The target was a putative zinc-finger domain-containing protein from Pasteurellaceae.

Target sequence: MHCRQATRIISDSHERPLTLQEKVGLRLHLVTCPHCRNFKQNCGKLSQLMKEFAKNSKNKKAEVLSFRTNIASSIPLLKK

Starting minibinder: MEEAVKIFKEIVENHSKMGLSKDELFTIVKKFIKSQSKKLRKKMDKSIAEEFEKAMIESFEMVLDALN

Co-folded model of the target and the binder:
């Protein structure tokens, strides 16, 4: 199993149940590939962040616009 | 908010080590965000969930381009 396949399976696991072959192959790959483990962890963090945003938003349109603005102001910091 | 930027940054910085192109990474992450948005539509206004999905995808693209 290659990283390209593993990353697709990691993403797909949030959408559908994995087959037994996919579960076993992914698990073996994650033992040997720290980069794909990092990707899996970040997908989990992103999923949790999106769930928390949905819970906390009562006036959601304004908060979505604020989210975009906050991202835009953070971009210059990323380049440093 | 700031946490989202950190998550996107880590994903982007790691993609070359996994042998993925920028376009491949964007496709995978876009699909992931859409799948999470589908789950959120069960819990919140569909229209608002779609706008949040759009904002998340655009934000990832901005981070991807910035770290190019």
């Amino acid at each position: 199993m290659h990283c390209r396949q593993a990353t697709r399976i990691i993403s797909d696991s949030h959408e559908r149940p994995l087959t037994l072959q996919e579960k076993v192959g992914l698990r073996l790959h994650l033992v040997t590939c720290p980069h794909c483990r990092n990707f899996k962890q970040n997908c989990g963090k992103l999923s949790q962040l999106m769930k928390e945003f949905a819970k906390n938003s009562k006036n959601k349109k304004a908060e979505v616009l604020s989210f975009r603005t906050n991202i835009a102001s953070s971009i210059p910091l990323l380049k440093k | 908010m700031e946490e989202a930027v950190k998550i996107f940054k880590e994903i982007v910085e790691n993609h070359s080590k996994m042998g993925l192109s920028k376009d491949e990474l964007f496709t995978i992450v876009k699909k992931f965000i859409k799948s999470q948005s589908k789950k959120l539509r069960k819990k919140m206004d569909k229209s608002i969930a779609e706008e949040f999905e759009k904002a998340m995808i655009e934000s990832f693209e901005m981070v991807l381009d910035a770290l190019n």

Nothing was measured experimentally; all structures and binding effects were computational predictions.

Step 1, Glu3Met + Glu51Ser, replaced two binder glutamates that only grazed target Leu49 and Val64, respectively. For this binder, the pair was predicted to be binding-neutral, so the starting design remained the incumbent, the best design so far. The new side chains were just as peripheral, which probably explained the indifference.

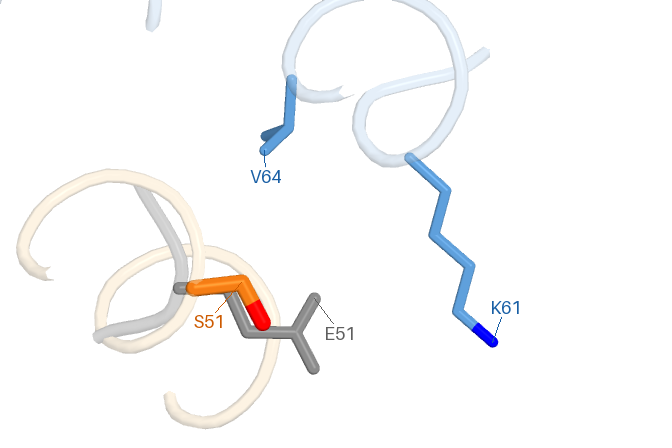
Glu51Ser near target Lys61 and Val64, with the old side chain gray, the new one orange and target residues blue. Only one of the repeated predictions is pictured each time, with dashes for its possible hydrogen bonds; only those that persist from model to model count as bonds in the text.

Step 2 was Ile11Tyr + Gly19Glu. Ile11, in helix 1, lay against target Phe39 and Asn42, and the loop backbone at Gly19 hydrogen-bonded to target Arg4. Per the model, the pair probably did not alter affinity. Tyr11 added hydrogen bonds to the target backbone at Asn42 and Cys43, but losing the Arg4 bond may have offset them.

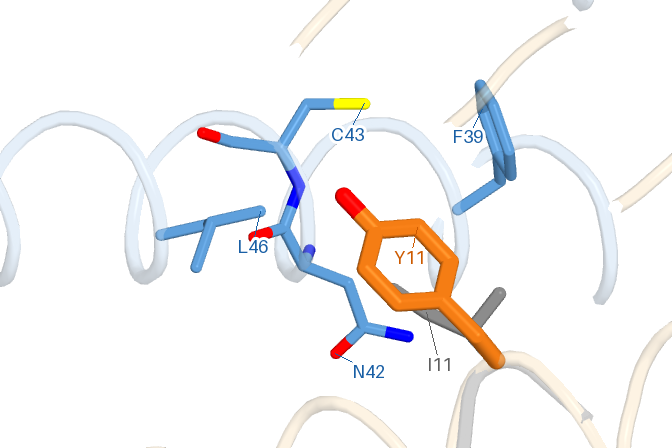
Ile11Tyr beside target Phe39, Asn42 and Cys43.

Step 3, Glu2Asn + Ala66Lys, changed the binder's ends, where Glu2 had no steady partner and Ala66 skimmed target Ile75 and Lys79. Relative to the incumbent, this made a better predicted binder, which took its place. Asn2 met target Ile71 and bonded through its backbone to Ser74, while Lys66 rested on target Ile75 and Leu78. Either could have secured this edge of the interface.

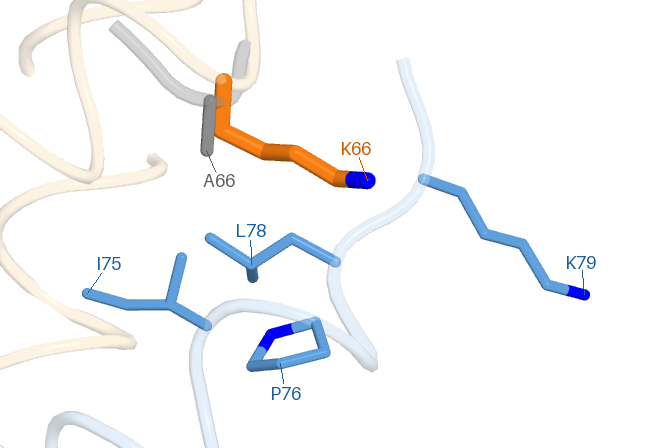
Ala66Lys beside target Ile75, Leu78 and Lys79.

Step 4 was Ile11Met + Ser59Ala. Ile11 touched target Phe39 and Asn42, and Ser59, in helix 3, touched target Ile71. The variant was computed to bind about as tightly as the incumbent. Met11 traded Phe39 for target Cys43, and Ala59 kept Ile71, suggesting that the serine hydroxyl was dispensable.

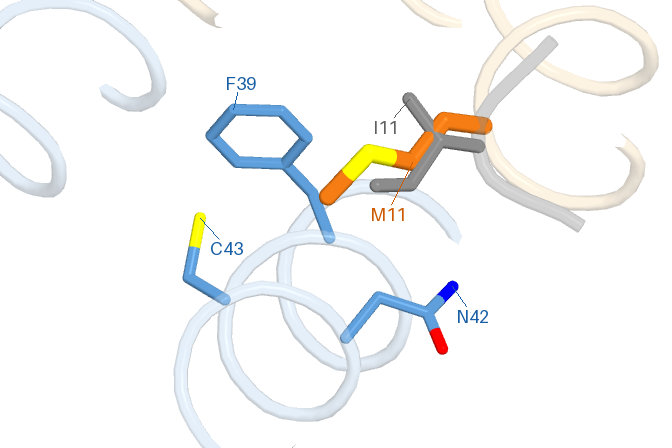
Ile11Met with target Phe39, Asn42 and Cys43.

Step 5, Glu51Ile + Ala55Trp, altered helix 3, where Glu51 brushed target Val64 and Arg68, and Ala55 sat against target Phe67 and Arg68. In the model, the pair seemed unfavorable to binding. Ile51 engaged Val64, but Trp55 lost Phe67, perhaps because its ring could not fit where a methyl group had.

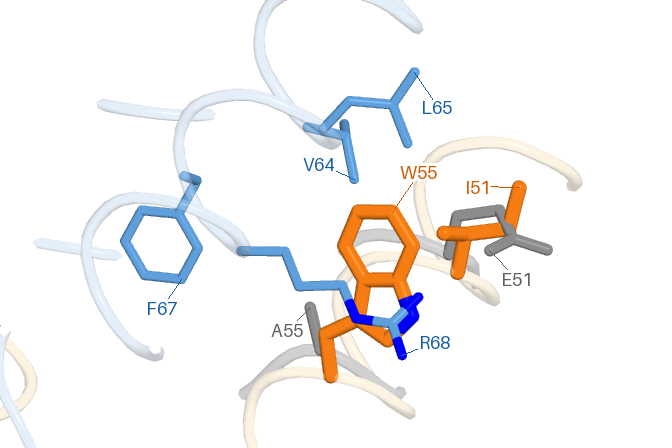
Glu51Ile + Ala55Trp with target Val64, Phe67 and Arg68.

Step 6 was Phe52Asp + Leu67Ala. Phe52, in helix 3, nestled among target Met50, Phe53 and Phe67, whereas binder Leu67 hardly reached the target's tail. The pair was predicted to hinder binding severely. Asp52 only grazed the target, and Ala67 had no lasting contact. Putting a charge in place of a ring in a hydrophobic cluster was the likelier cause.

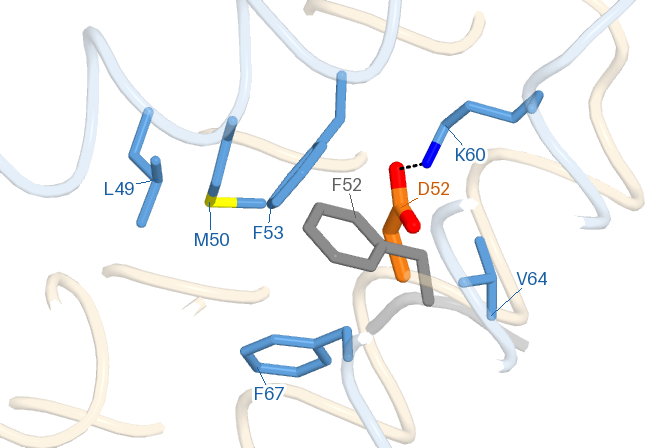
Phe52Asp among target Met50, Phe53 and Phe67.

Step 7, Glu51Gln + Ser59Ile, revisited the glutamate near target Val64 and the serine on target Ile71. Per the model, it probably lowered affinity. Gln51 stayed peripheral and Ile59 still met Ile71, but binder Asn2 lost target Ile71 and Ser74. The branched side chain may have crowded the binder's amino terminus away.

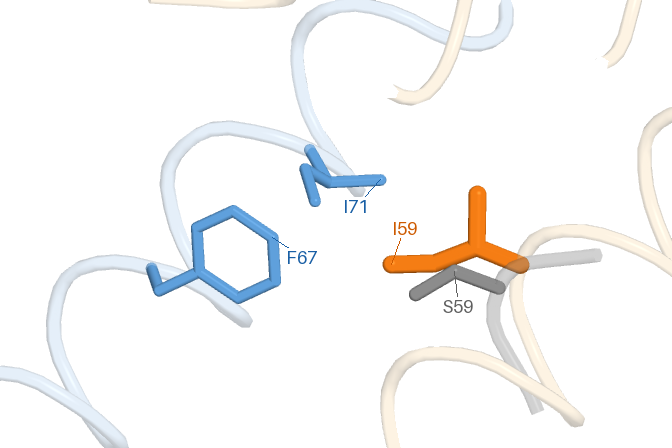
Ser59Ile beside target Phe67 and Ile71.

Step 8 was Lys54Glu + Val63Ile, in helix 3. Lys54 scarcely met target Arg68, and Val63 leaned on target Ile75 and Leu78. The result was a predicted equivalent of the incumbent. Ile63 kept both partners, as suits a conservative substitution, and position 54 was probably too marginal for charge reversal to matter.

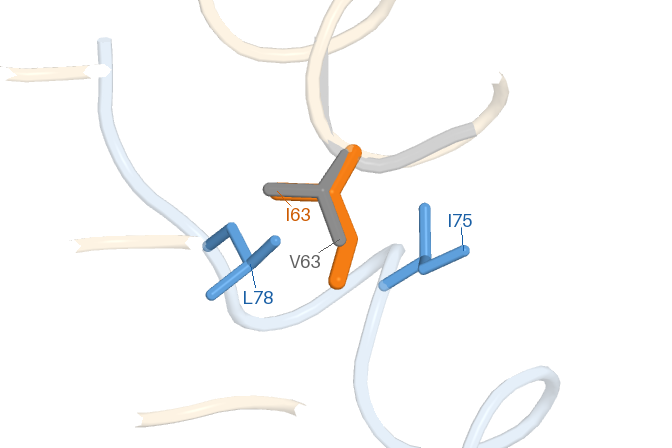
Val63Ile against target Ile75 and Leu78.

Step 9 was Met18Ser + Glu51Phe. Met18, ending helix 1, touched target Cys3, Thr7, His35, Cys36 and Phe39, while Glu51 skirted target Val64 and Arg68. The modelled complex held about as tightly as the incumbent's. Ser18 gave up most of that packing, and Phe51 gained target Lys61, Val64 and Leu65. Either the effects cancelled or neither mattered much.

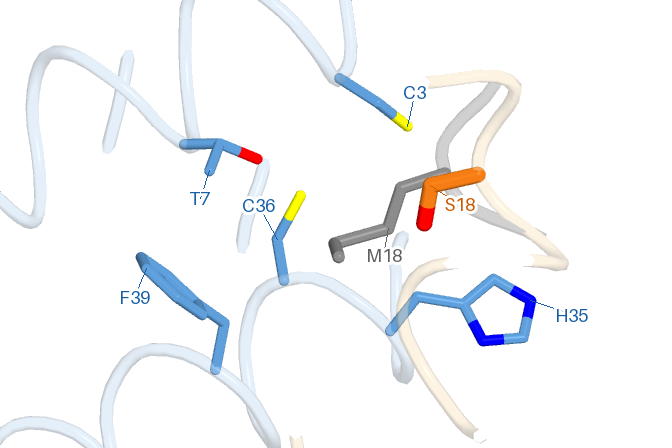
Met18Ser near target Cys3, His35 and Phe39.

Step 10, Lys9Tyr + Lys66Phe, replaced two lysines resting on target Leu78, with Lys66 also on Ile75. The pair seemed inconsequential for predicted binding. Tyr9 kept Leu78 and Phe66 added target Pro76 and Lys80, so the lysines' hydrocarbon stems may already have supplied enough packing.

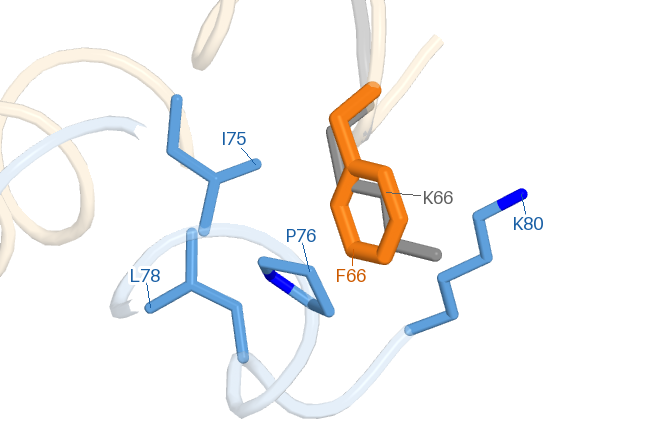
Lys66Phe with target Ile75, Pro76, Leu78 and Lys80.

Step 11 was Met18Ala + Gln36Glu. Met18 covered the target patch around Cys3 and Phe39, and Gln36, in helix 2, hydrogen-bonded to target Ser47 and touched Met50. The pair was predicted to help binding and was carried forward. Ala18 retained target Cys3 and His35, while binder His15 reached target Thr7 and Phe39, possibly using the vacated space. Glu36 kept its hydrogen bond and added packing against Ser47, so either substitution could have contributed.

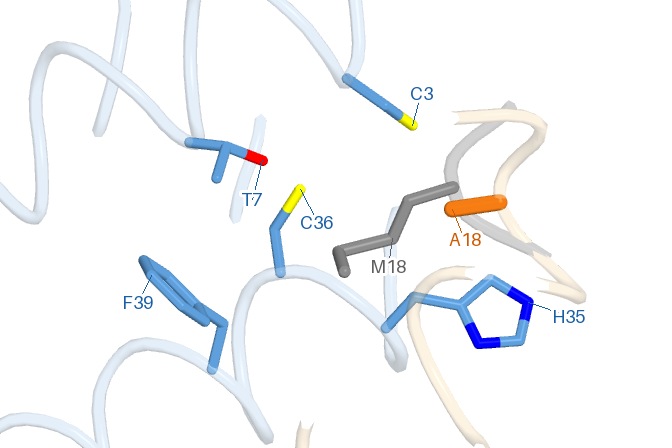
Met18Ala near target Cys3, Thr7, His35 and Phe39.

Step 12 was Phe8Ile + Phe32Met, in helices 1 and 2. Both rings touched target Leu46, and Phe32 also met target Ser11, His14 and Cys43. Per the model, affinity probably fell sharply. Ile8 hardly reached Leu46, and Met32 kept only His14 and Cys43. Uncovering that leucine from both positions at once was a plausible cause.

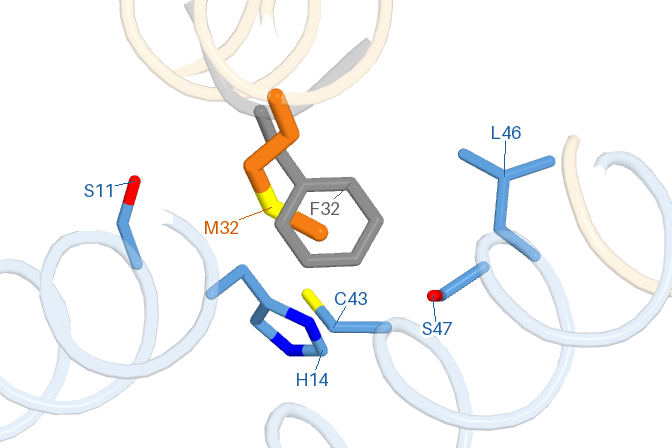
Phe32Met with target His14, Cys43 and Leu46.

Step 13, Ala4Tyr + Phe32Leu, changed a helix 1 alanine on target Phe67 and that same ring between target His14 and Leu46. This made a better predicted binder, the new incumbent. Leu32 kept the same partners as Met32 had, but Phe8 remained, and Tyr4 added target Leu46 and Leu49, hydrogen-bonding to the latter's backbone. Tyrosine plausibly covered hydrophobic surface beyond alanine's reach, although its effect was not isolated.

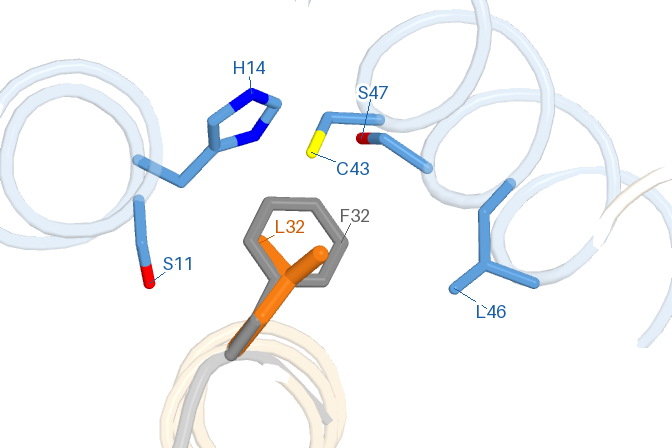
Phe32Leu with target Ser11, His14, Cys43 and Leu46.

Step 14 was Phe52Met + Ala55Tyr. Phe52 lay among target Met50, Phe53 and Phe67, and Ala55 against target Phe67 and Arg68. The variant was expected to bind less tightly than the incumbent. Met52 kept its partners, and Tyr55 gained target Ile71 and a bond to the Arg68 backbone. However, binder Glu58 lost its salt bridge to Arg68 and binder Ser59 lost Ile71, again suggesting that bulk at position 55 was disruptive.

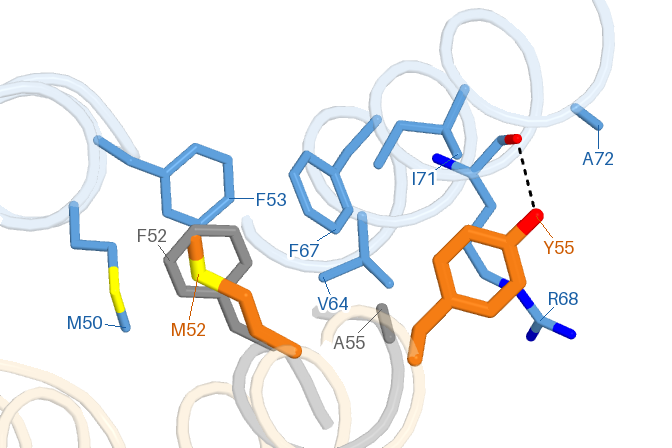
Phe52Met + Ala55Tyr with target Met50, Phe53, Phe67, Arg68 and Ile71.

Step 15 was Ser35Arg + Ile48Tyr. Ser35, in helix 2, touched target Glu15, and Ile48, in helix 3, touched the target loop at Asn59 and Lys60. The pair seemed strongly unfavorable to modelled binding. Arg35 turned to target His14, Tyr48 kept only Lys60, and binder Lys31 lost its salt bridge to Glu15. Crowding was possible, but the contacts did not explain so large a drop.

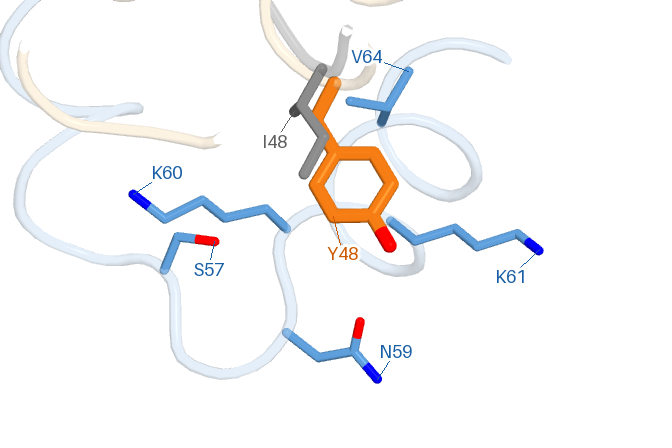
Ile48Tyr beside target Asn59, Lys60 and Lys61.

Step 16 was Tyr4Ala + Phe52Leu. Tyr4 covered target Leu46 and Leu49, Phe52 covered target Met50 and Phe53, and both met Phe67. The pair was predicted to hinder binding greatly. Ala4 retained only Phe67 and Leu52 lost Met50, probably leaving the target's hydrophobic face underpacked.

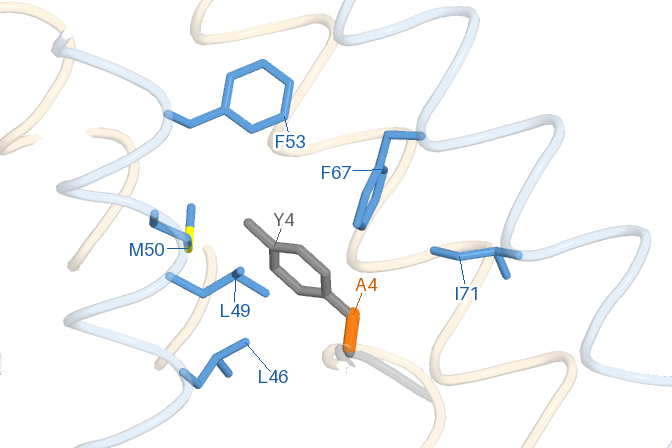
Tyr4Ala with target Leu46, Leu49 and Phe67.

Step 17 was Glu36Tyr + Leu40Phe, in helix 2. Glu36 hydrogen-bonded to target His14 and Ser47, and Leu40 lay along target Met50, Lys51 and Ala54. Per the model, the pair probably lowered affinity. Tyr36 made broader contact but lost the Ser47 bond, Phe40 traded Ala54 for Ser47, and binder Lys39 lost its bond to the His14 backbone. Extra bulk apparently could not replace well-placed polar groups.

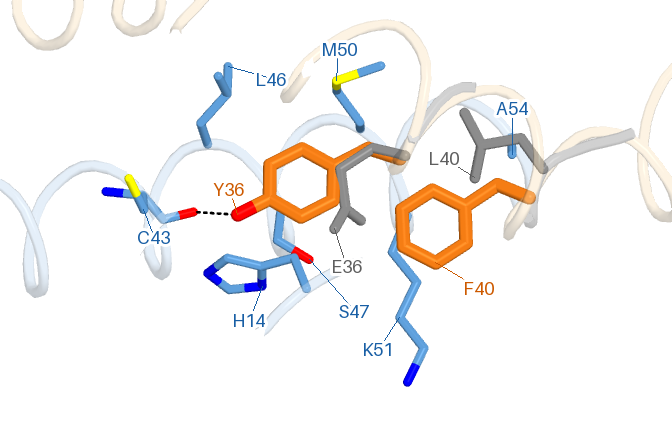
Glu36Tyr + Leu40Phe with target His14, Ser47, Met50 and Ala54.

Step 18 was Lys17Gly + Lys31His. Lys17, in helix 1, touched target His35, and Lys31, in helix 2, formed salt bridges with target Asp12 and Glu15. The pair made a better predicted binder and was kept. Gly17 barely reached His35, while His31 lay against target Ser11 and hydrogen-bonded to Glu15. Binder Gly19 and Leu32 gained backbone bonds to target Arg4 and Ser11, respectively, so closer seating may have outweighed the lost salt bridges.

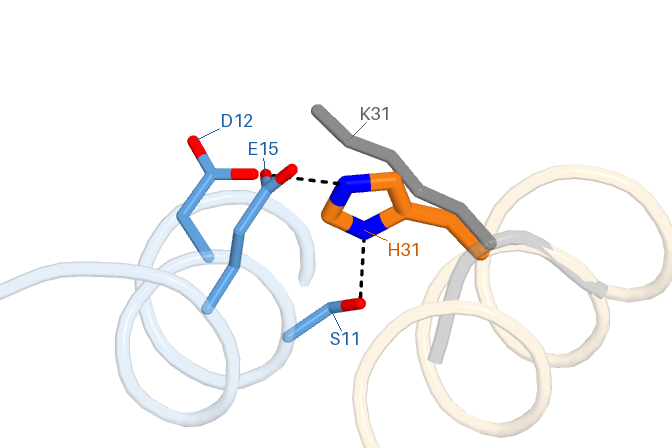
Lys31His beside target Ser11, Asp12 and Glu15.

That design was the best overall, carrying Glu2Asn + Ala4Tyr + Lys17Gly + Met18Ala + Lys31His + Phe32Leu + Gln36Glu + Ala66Lys. It was predicted to bind far better than the start, with a confidently modelled interface.

Final sequence: MNEYVKIFKEIVENHSGAGLSKDELFTIVKHLIKSESKKLRKKMDKSIAEEFEKAMIESFEMVLDKLN

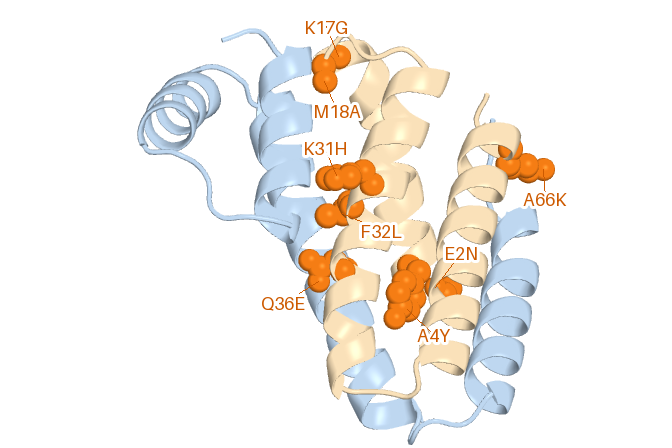
The final complex, with the target pale blue, the binder pale orange and side chains that differ from the start as orange spheres.

Because substitutions came in pairs, preferences at single positions remained inferences. Above all, the predictions favored aromatic binder residues, Tyr4, Phe8 and Phe52, over the target's hydrophobic Leu46, Leu49, Met50, Phe53 and Phe67. Nearby they favored small side chains, alanine at binder position 55 and serine or alanine at 59, with Asn2 and Lys66 holding the edge at target Ser74 and Leu78. Toward target Ser11, His14, Glu15 and Ser47, they favored the polar binder residues His31, Ser35 and Glu36, together with small residues at 17 and 18.

The predictions argued against replacing Phe52, uncovering target Leu46, or adding bulk at binder positions 35, 36, 40, 48, 55 and 59. Binder positions 3, 9, 11, 51, 54 and 63 appeared more tolerant, and extra contacts alone did not ensure better predicted binding.